The target was acyl-coenzyme A thioesterase 13 from Aphidomorpha.

Target sequence: MNNVKVLESLNKYISFSVKRNGFDRIFDKVNIISAGNGQCIAELIVDKQHTNGYGTLHGGFTASAIDLFSGLALLTHPSIVKDIDALNSGVSVNINVSYLAAAKIGDEVVINAETLKLGRTLAYLKVSLIKKENNVILAHGTHTKFIAH

Starting minibinder sequence: QTLDELSKELARLIDDALENIEAIEEAGGDGMDDDEAREMQKAIHEMHVLFVKILRAAMEEEQQ

Folding the sequences together gives this model.
């Protein structure tokens, strides 16, 4: 879903999160380009603040992006949209990350978050980080969350 | 409520929350007290509710 009002609302929420939580400042240059149906797609250009001391994308950034953007993807899932009471999602049970390739300063990275399955008590989420130029997968992760009642 | 109305309501809620954060910081405390944290959690929950309503309204517009 590429609705302008939806994308504006999500990007404004990211800006709020950046201001509210100093740790989330690492997302200040991330732009959400598509959201809906259990999916959230965002982009960034890798900058010095995202890198380790060697100029490649920091593994901590990648893990944090998997956490944040999978949560946003879940919010867009049709079952959540139909039943606001299911919105009270709880804490993370597990985050697993596989680091597959490096990204450098100047690289465009796509963050593609998806809801794999939404059960009664657990949500199963997936995120891939992809180098936009050549579609090389930089990392992928899974995230299991409790869904609050 | 229209998509435009919901989007403006969410924007106002976010702006109000940001003003509260600035006021807390200007008061010079060591972060939020329990009541302030509880009010922030309520605001964040309301933001998520509005966002779901925005998605619902946007889906309905696309089906027409």
């Amino acid at each position: 879903m590429n609705n302008v009002k939806v994308l504006e609302s999500l990007n404004k929420y990211i800006s709020f999160s950046v201001k509210r939580n100093g740790f989330d400042r690492i997302f200040d240059k991330v732009n959400i380009i598509s959201a809906g149906n259990g999916q959230c797609i965002a982009e960034l250009i890798v900058d010095k603040q995202h890198t380790n001391g060697y100029g490649t994308l920091h593994g901590g950034f990648t893990a944090s992006a998997i956490d944040l953007f999978s949560g946003l993807a879940l919010l867009t899932h049709p079952s959540i949209v139909k039943d606001i009471d299911a919105l009270n999602s709880g804490v993370s049970v597990n985050i697993n990350v596989s680091y597959l390739a490096a990204a450098k300063i100047g690289d465009e990275v796509v963050i593609n978050a998806e809801t794999l399955k939404l059960g009664r008590t657990l949500a199963y989420l997936k995120v891939s980080l992809i180098k936009k130029e050549n579609n090389v997968i930089l990392a992928h992760g899974t995230h299991t969350k409790f869904i609050a009642h | 409520q229209t998509l435009d109305e919901l989007s403006k309501e969410l924007a106002r809620l976010i702006d109000d929350a940001l003003e509260n954060i600035e006021a807390i910081e200007e008061a010079g405390g060591d972060g939020m007290d329990d009541d302030e944290a509880r009010e922030m959690q309520k605001a964040i929950h309301e933001m998520h509710v509005l966002f779901v309503k925005i998605l619902r309204a946007a889906m309905e517009e696309e089906q027409q």

All structures and binding outcomes described here were predicted by computation, and none was measured.

The predicted consequence of A58L/E62Q was weaker binding than in the starting design. Near the end of the binder's second helix, Ala58 had rested against the target's Met1 and Asn3, while Glu62 only grazed Met1. The variant could not be placed on the target with confidence, so its contacts were unknown. Leucine may have been too bulky for the space alanine occupied, but the two substitutions were not tested separately. The starting design remained the running best.

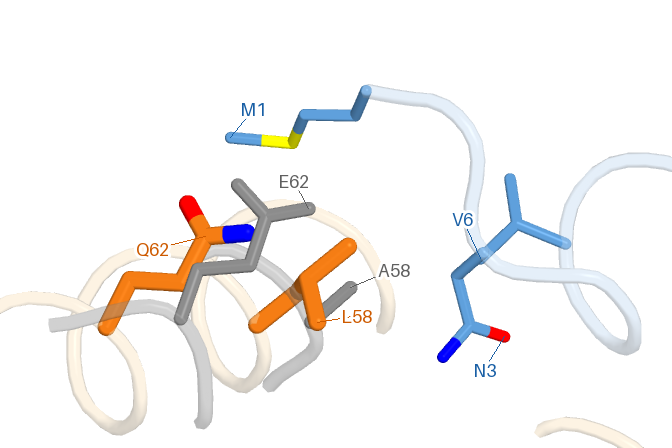
A58L/E62Q is shown near the target's Met1, Asn3 and Val6, with old side chains in gray, new ones in orange and target residues in blue. In every panel, a dashed line is a polar contact in that particular model; a bond that most other predictions lack is treated as absent in the text.

With F51V/V52W, the binder was expected to hold the target less avidly, and the pair was dropped. In the second helix, Phe51 had reached across the target's Val6, Ser9, Leu10, Leu75 and Thr76, whereas valine met only Tyr13. Next to it, Trp52 kept most of Val52's partners and formed a hydrogen bond to the backbone of the target's Val81, but lost Ile80. Several other contacts shifted too. Withdrawing a large side chain from a mostly nonpolar patch plausibly cost more than the new contacts returned.

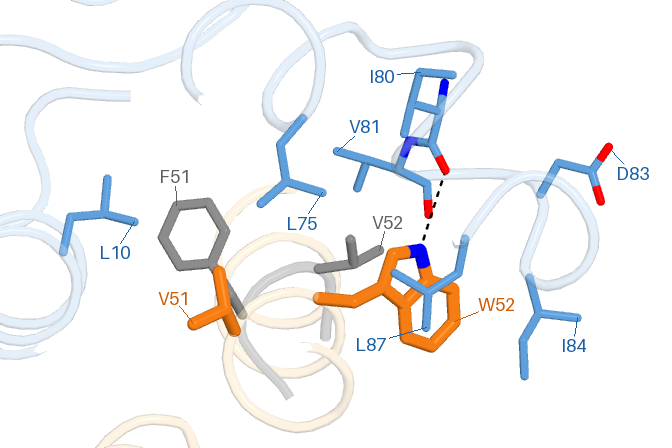
F51V/V52W is shown among the target's Leu10, Leu75, Ile80, Val81, Ile84 and Leu87.

When D15Y/K53Y was tried, modelled binding dropped, and the variant was set aside. Asp15, in the binder's first helix, had formed a salt bridge with the target's Lys12, and Lys53, in the second, had lain against the target's Ile84. No reliable arrangement emerged for the variant. Tyrosine could not supply aspartate's negative charge, which offered one possible explanation.

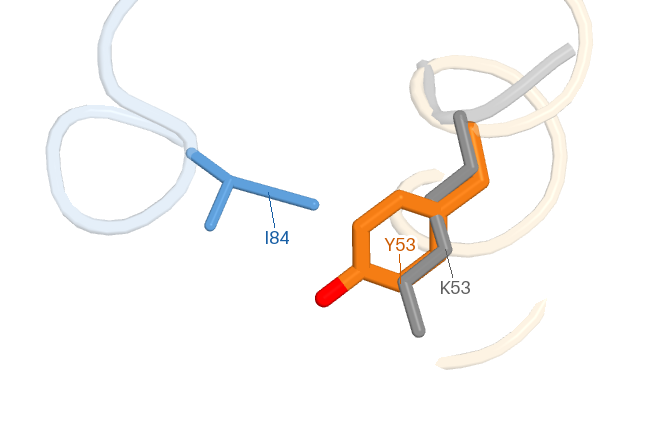
K53Y is shown beside the target's Ile84.

Once D15L was made, the predicted interaction was undermined. The salt bridge to the target's Lys12 disappeared, leucine found no lasting partner, and the binder's Ala11 also lost touch with that lysine. Because this substitution came alone, it gave clearer evidence that the charge pair mattered. Asp15 stayed.

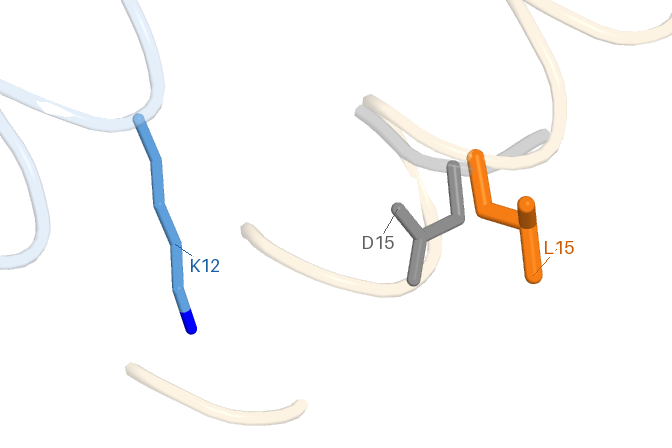
D15L is shown beside the target's Lys12.

The computed result of I14Y/E62H was greatly weakened binding, and neither substitution was kept. The binder's Ile14 had sat against the target's Lys12 and Phe16, while Glu62 lay at the fringe of the interface. The variant had no dependable placement. Crowding by a large ring at the more central position 14 seemed the likelier cause, although the histidine could not be excluded.

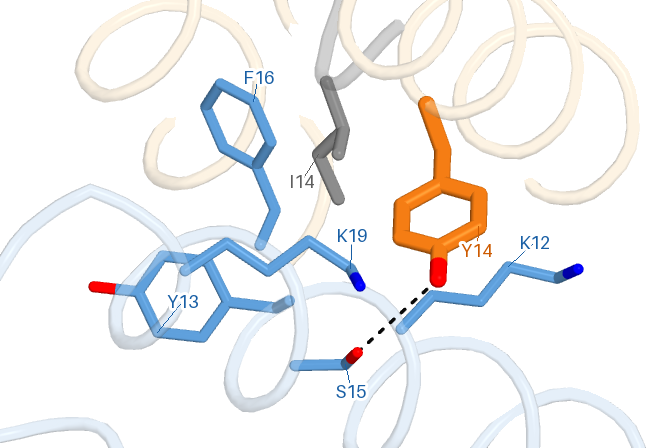
I14Y is shown with the target's Lys12, Tyr13, Phe16 and Lys19.

With L10K/R56L/A58M, the binder was predicted to bind far less avidly, leaving the running best unchanged. Its Leu10 had touched the target's Ser9, Arg56 had hydrogen-bonded to the backbone of the target's Val81, and Ala58 had met Met1 and Asn3. The variant put a charge at a nonpolar position, removed a side-chain hydrogen-bond donor and enlarged a small residue. Without a trustworthy structure of the complex, any of these remained a possible cause.

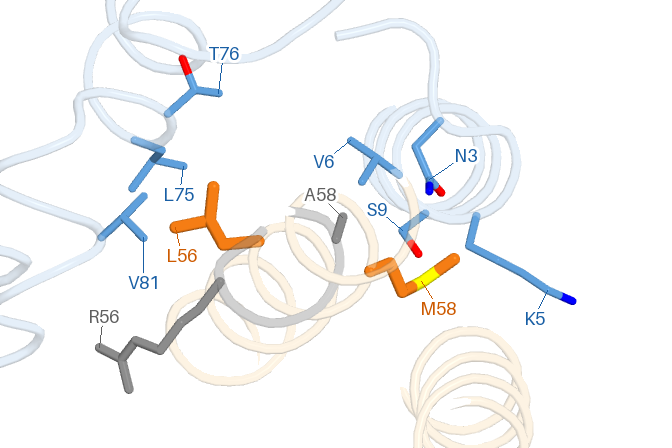
R56L and A58M are shown near the target's Asn3, Val6 and Val81, with the variant laid onto the earlier design's pose.

L10F was tried next, and modelled binding rose. In the first helix, phenylalanine kept leucine's contact with the target's Ser9 and also reached Tyr13, which the binder's Ile14 now touched as well. The ring probably helped by covering more of this aromatic part of the target. This variant became the running best.

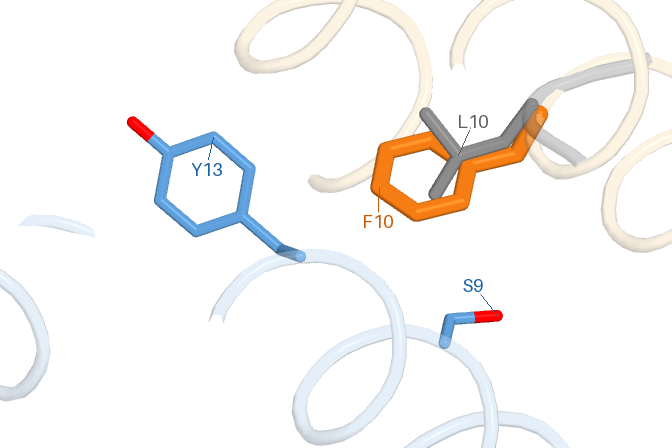
L10F is shown with the target's Ser9 and Tyr13.

Once L3V/F51L was added, the predicted interaction was strengthened, and both substitutions were carried forward. Near the start of the binder, Val3 touched the target's Lys5 as leucine had. Leu51 gave up the target's Val6, kept Ser9, Leu10 and Leu75, and gained Tyr13. Elsewhere, the binder's Met59 reached the target's Val81, while Ile14 lost Tyr13. Unlike the earlier valine at position 51, leucine appeared long enough to span the patch, although the gain could not be assigned to it alone.

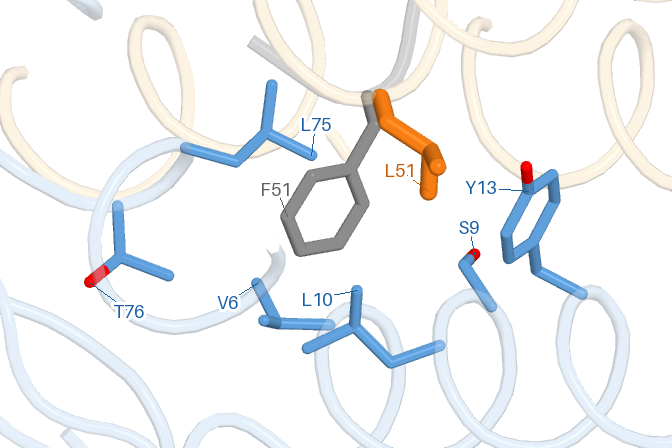
F51L is shown among the target's Val6, Ser9, Leu10, Tyr13, Leu75 and Thr76.

The predicted consequence of S7A was essentially unchanged binding. Alanine lay against the target's Lys5 as serine had, suggesting that the hydroxyl added little at this first-helix position. The binder's Met59 gained a contact with the target's Met1, while Asp4 lost its salt bridge to Lys5. The running best kept Ser7.

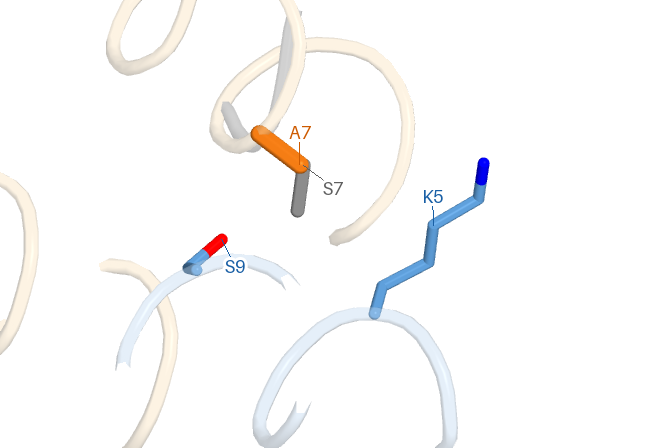
S7A is shown beside the target's Lys5 and Ser9.

With S7M/L55E, the binder was expected to bind much less avidly, and the pair was discarded. Met7 reached the target's Glu8 in addition to Lys5. In the second helix, Glu55 retained leucine's partners, the target's Thr76 and Val81, but the binder's Ala11, Ala58 and Met59 lost contacts. Partly burying a carboxylate strips away its water, a cost that may have outweighed the contacts gained elsewhere. The methionine could also have contributed.

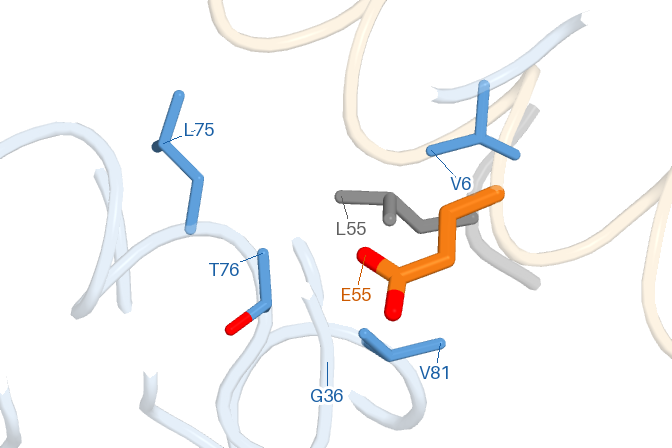
L55E is shown among the target's Val6, Leu75, Thr76 and Val81.

When L55V/E62D was tried, modelled binding rose, giving a new running best. Val55 still met the target's Thr76 and Val81 and kept the site nonpolar. Asp62 made no persistent contact, and the binder's Ala58 lost the target's Met1. These contacts did not explain the improvement.

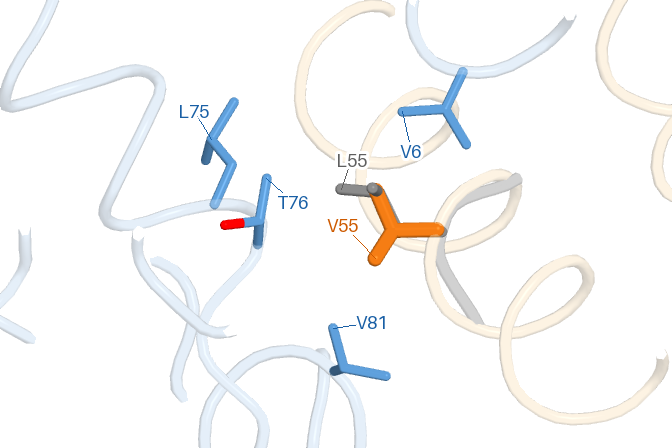
L55V is shown among the target's Val6, Leu75, Thr76 and Val81.

Once A11Y/A17V was made, the predicted interaction stayed about as in the running best, so the pair was not adopted. Both first-helix positions kept their target partners, Lys12 for residue 11 and Phe16 for residue 17. The binder's Phe10 gained Lys12, while Met40 lost the target's Arg20. There seemed to be room for larger side chains here, but no net benefit.

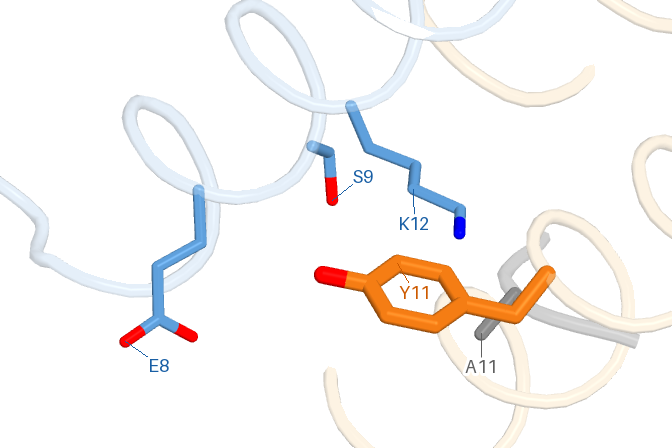
A11Y is shown with the target's Glu8, Ser9 and Lys12.

The computed consequence of V3N/H48N was much weaker binding, and the variant was dropped. Asn3 still touched the target's Lys5. In the second helix, Asn48 preserved histidine's hydrogen bond to the target's Tyr13 but lost the ring's close fit against Tyr13 and Leu75. This suggested that the hydrogen bond alone was not enough, though the substitution at position 3 may have shared the blame.

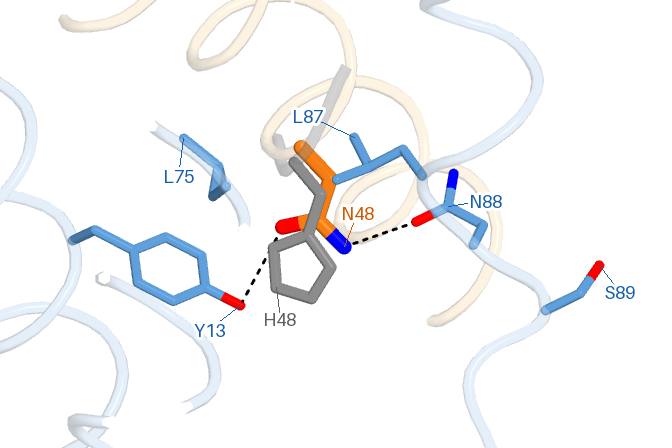
H48N is shown with the target's Tyr13, Leu75, Leu87 and Ser89.

With A11S, the binder was predicted to bind much as before. Serine replaced alanine's simple contact with the target's Lys12 by a hydrogen bond. Such a bond competes with water at a protein surface, which may be why it brought no clear gain. Ala11 was retained.

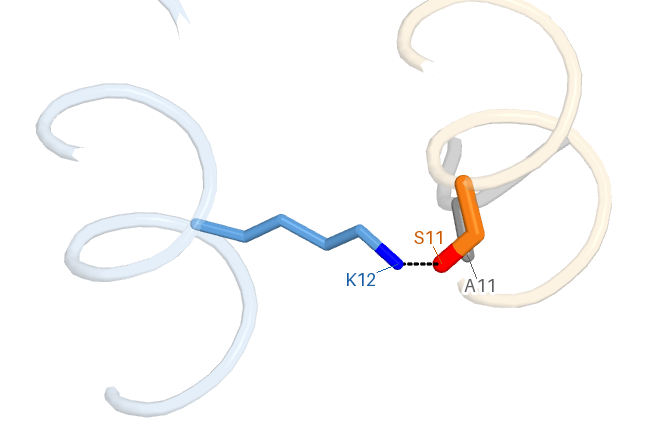
A11S is shown beside the target's Lys12.

V3F/D4L was tried, and modelled binding fell. Phe3 touched the target's Lys5 as valine had, but Leu4 could not reproduce Asp4's salt bridge to that lysine and found no other partner. Losing the charge was a plausible cause, although the bridge had also vanished in the S7A variant without a net penalty. Neither substitution was kept.

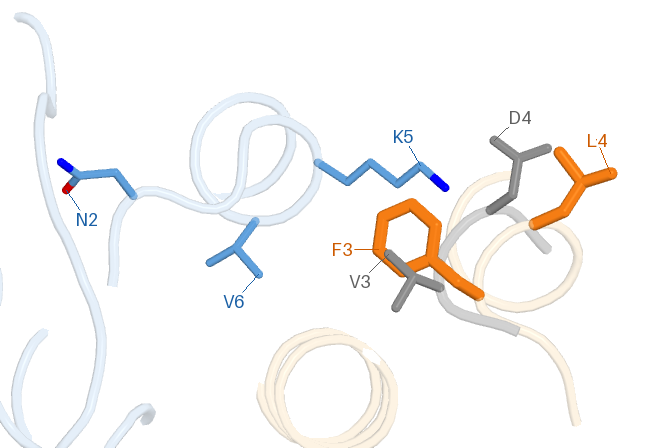
V3F/D4L is shown near the target's Asn2, Lys5 and Val6.

Once A11T/A17M/M47E was made, the predicted interaction was severely undermined, and the running best stood. The binder's Ala11 and Ala17 had touched the target's Lys12 and Phe16, respectively, and Met47 had nestled against Tyr13 and Phe16 from the second helix. The variant's placement was too uncertain to reveal new contacts. Since positions 11 and 17 had tolerated other substitutions, suspicion fell mainly on the charge introduced beside those aromatic rings.

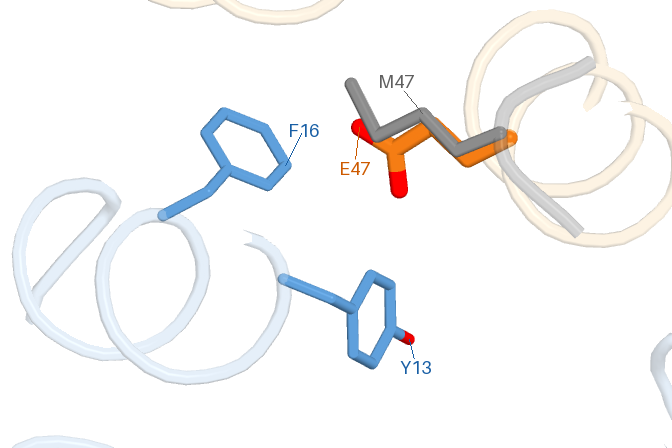
M47E is shown with the target's Tyr13 and Phe16.

The predicted consequence of S7A/I14V/G29R was stronger binding, and all three were carried forward. Ala7 settled against the target's Lys5, which serine had only brushed in the running best. Val14 kept isoleucine's contacts with the target's Lys12 and Phe16, and loop residue 29 had no regular partner before or after. The binder's Phe10 gained Lys12, Met59 moved from the target's Val81 to Pro78, and Val55 lost Val81. A subtle resettling of the helices may have helped, but no single substitution could be credited.

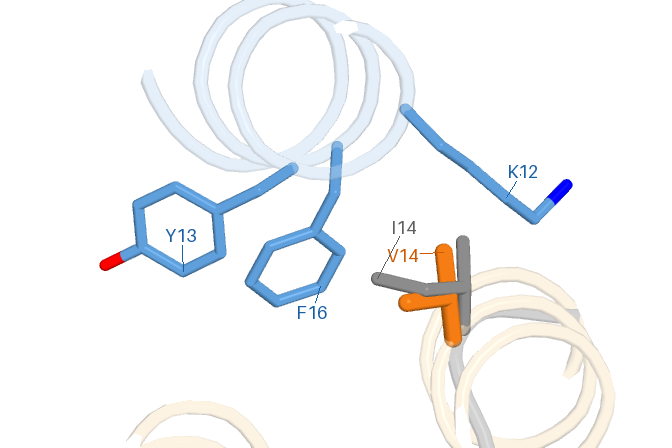
I14V is shown with the target's Lys12, Tyr13 and Phe16.

That variant was the best overall. It carried L3V/S7A/L10F/I14V/G29R/F51L/L55V/E62D and was predicted to bind far better than the starting design, with a confidently modelled interface.

Final sequence: QTVDELAKEFARLVDDALENIEAIEEAGRDGMDDDEAREMQKAIHEMHVLLVKIVRAAMEEDQQ

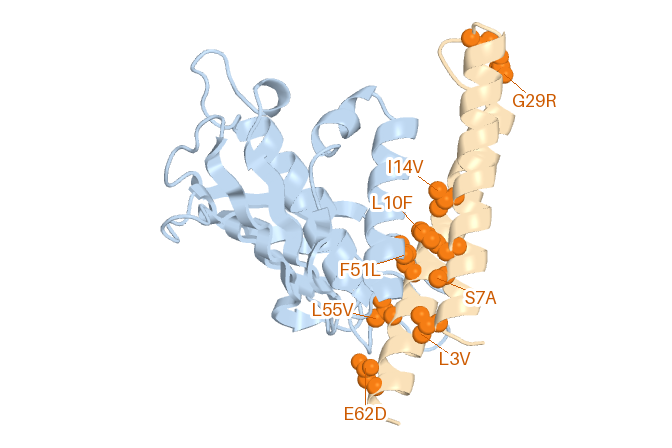
The whole final complex is shown with the target in pale blue, the binder in pale orange and the side chains that differ from the start as orange spheres.

Taken together, the predictions favored a nonpolar binder face over the target's Tyr13 and Phe16, built from an aromatic ring at position 10, a compact aliphatic residue at 14 and methionine at 47. The binder's Leu18, Met40 and Ile44 also covered Phe16 but were never varied. Along the second helix, the favored designs had histidine at 48 to offer Tyr13 both a hydrogen bond and a ring, leucine at 51, and valines at 52 and 55 against the target's stretch from Leu75 to Ile84. Among polar contacts, an acidic residue at 15 facing the target's Lys12 had the clearest support, and Arg56 retained its hydrogen bond to the target's Val81 backbone. Binder position 11 was permissive.

The predictions argued against removing the charge at 15. Less certainly, because those substitutions came in groups, they also disfavored charges at binder positions 10, 47 and 55, bulky side chains at 14, 52 and 58, and shrinking residue 48 to asparagine or residue 51 to valine.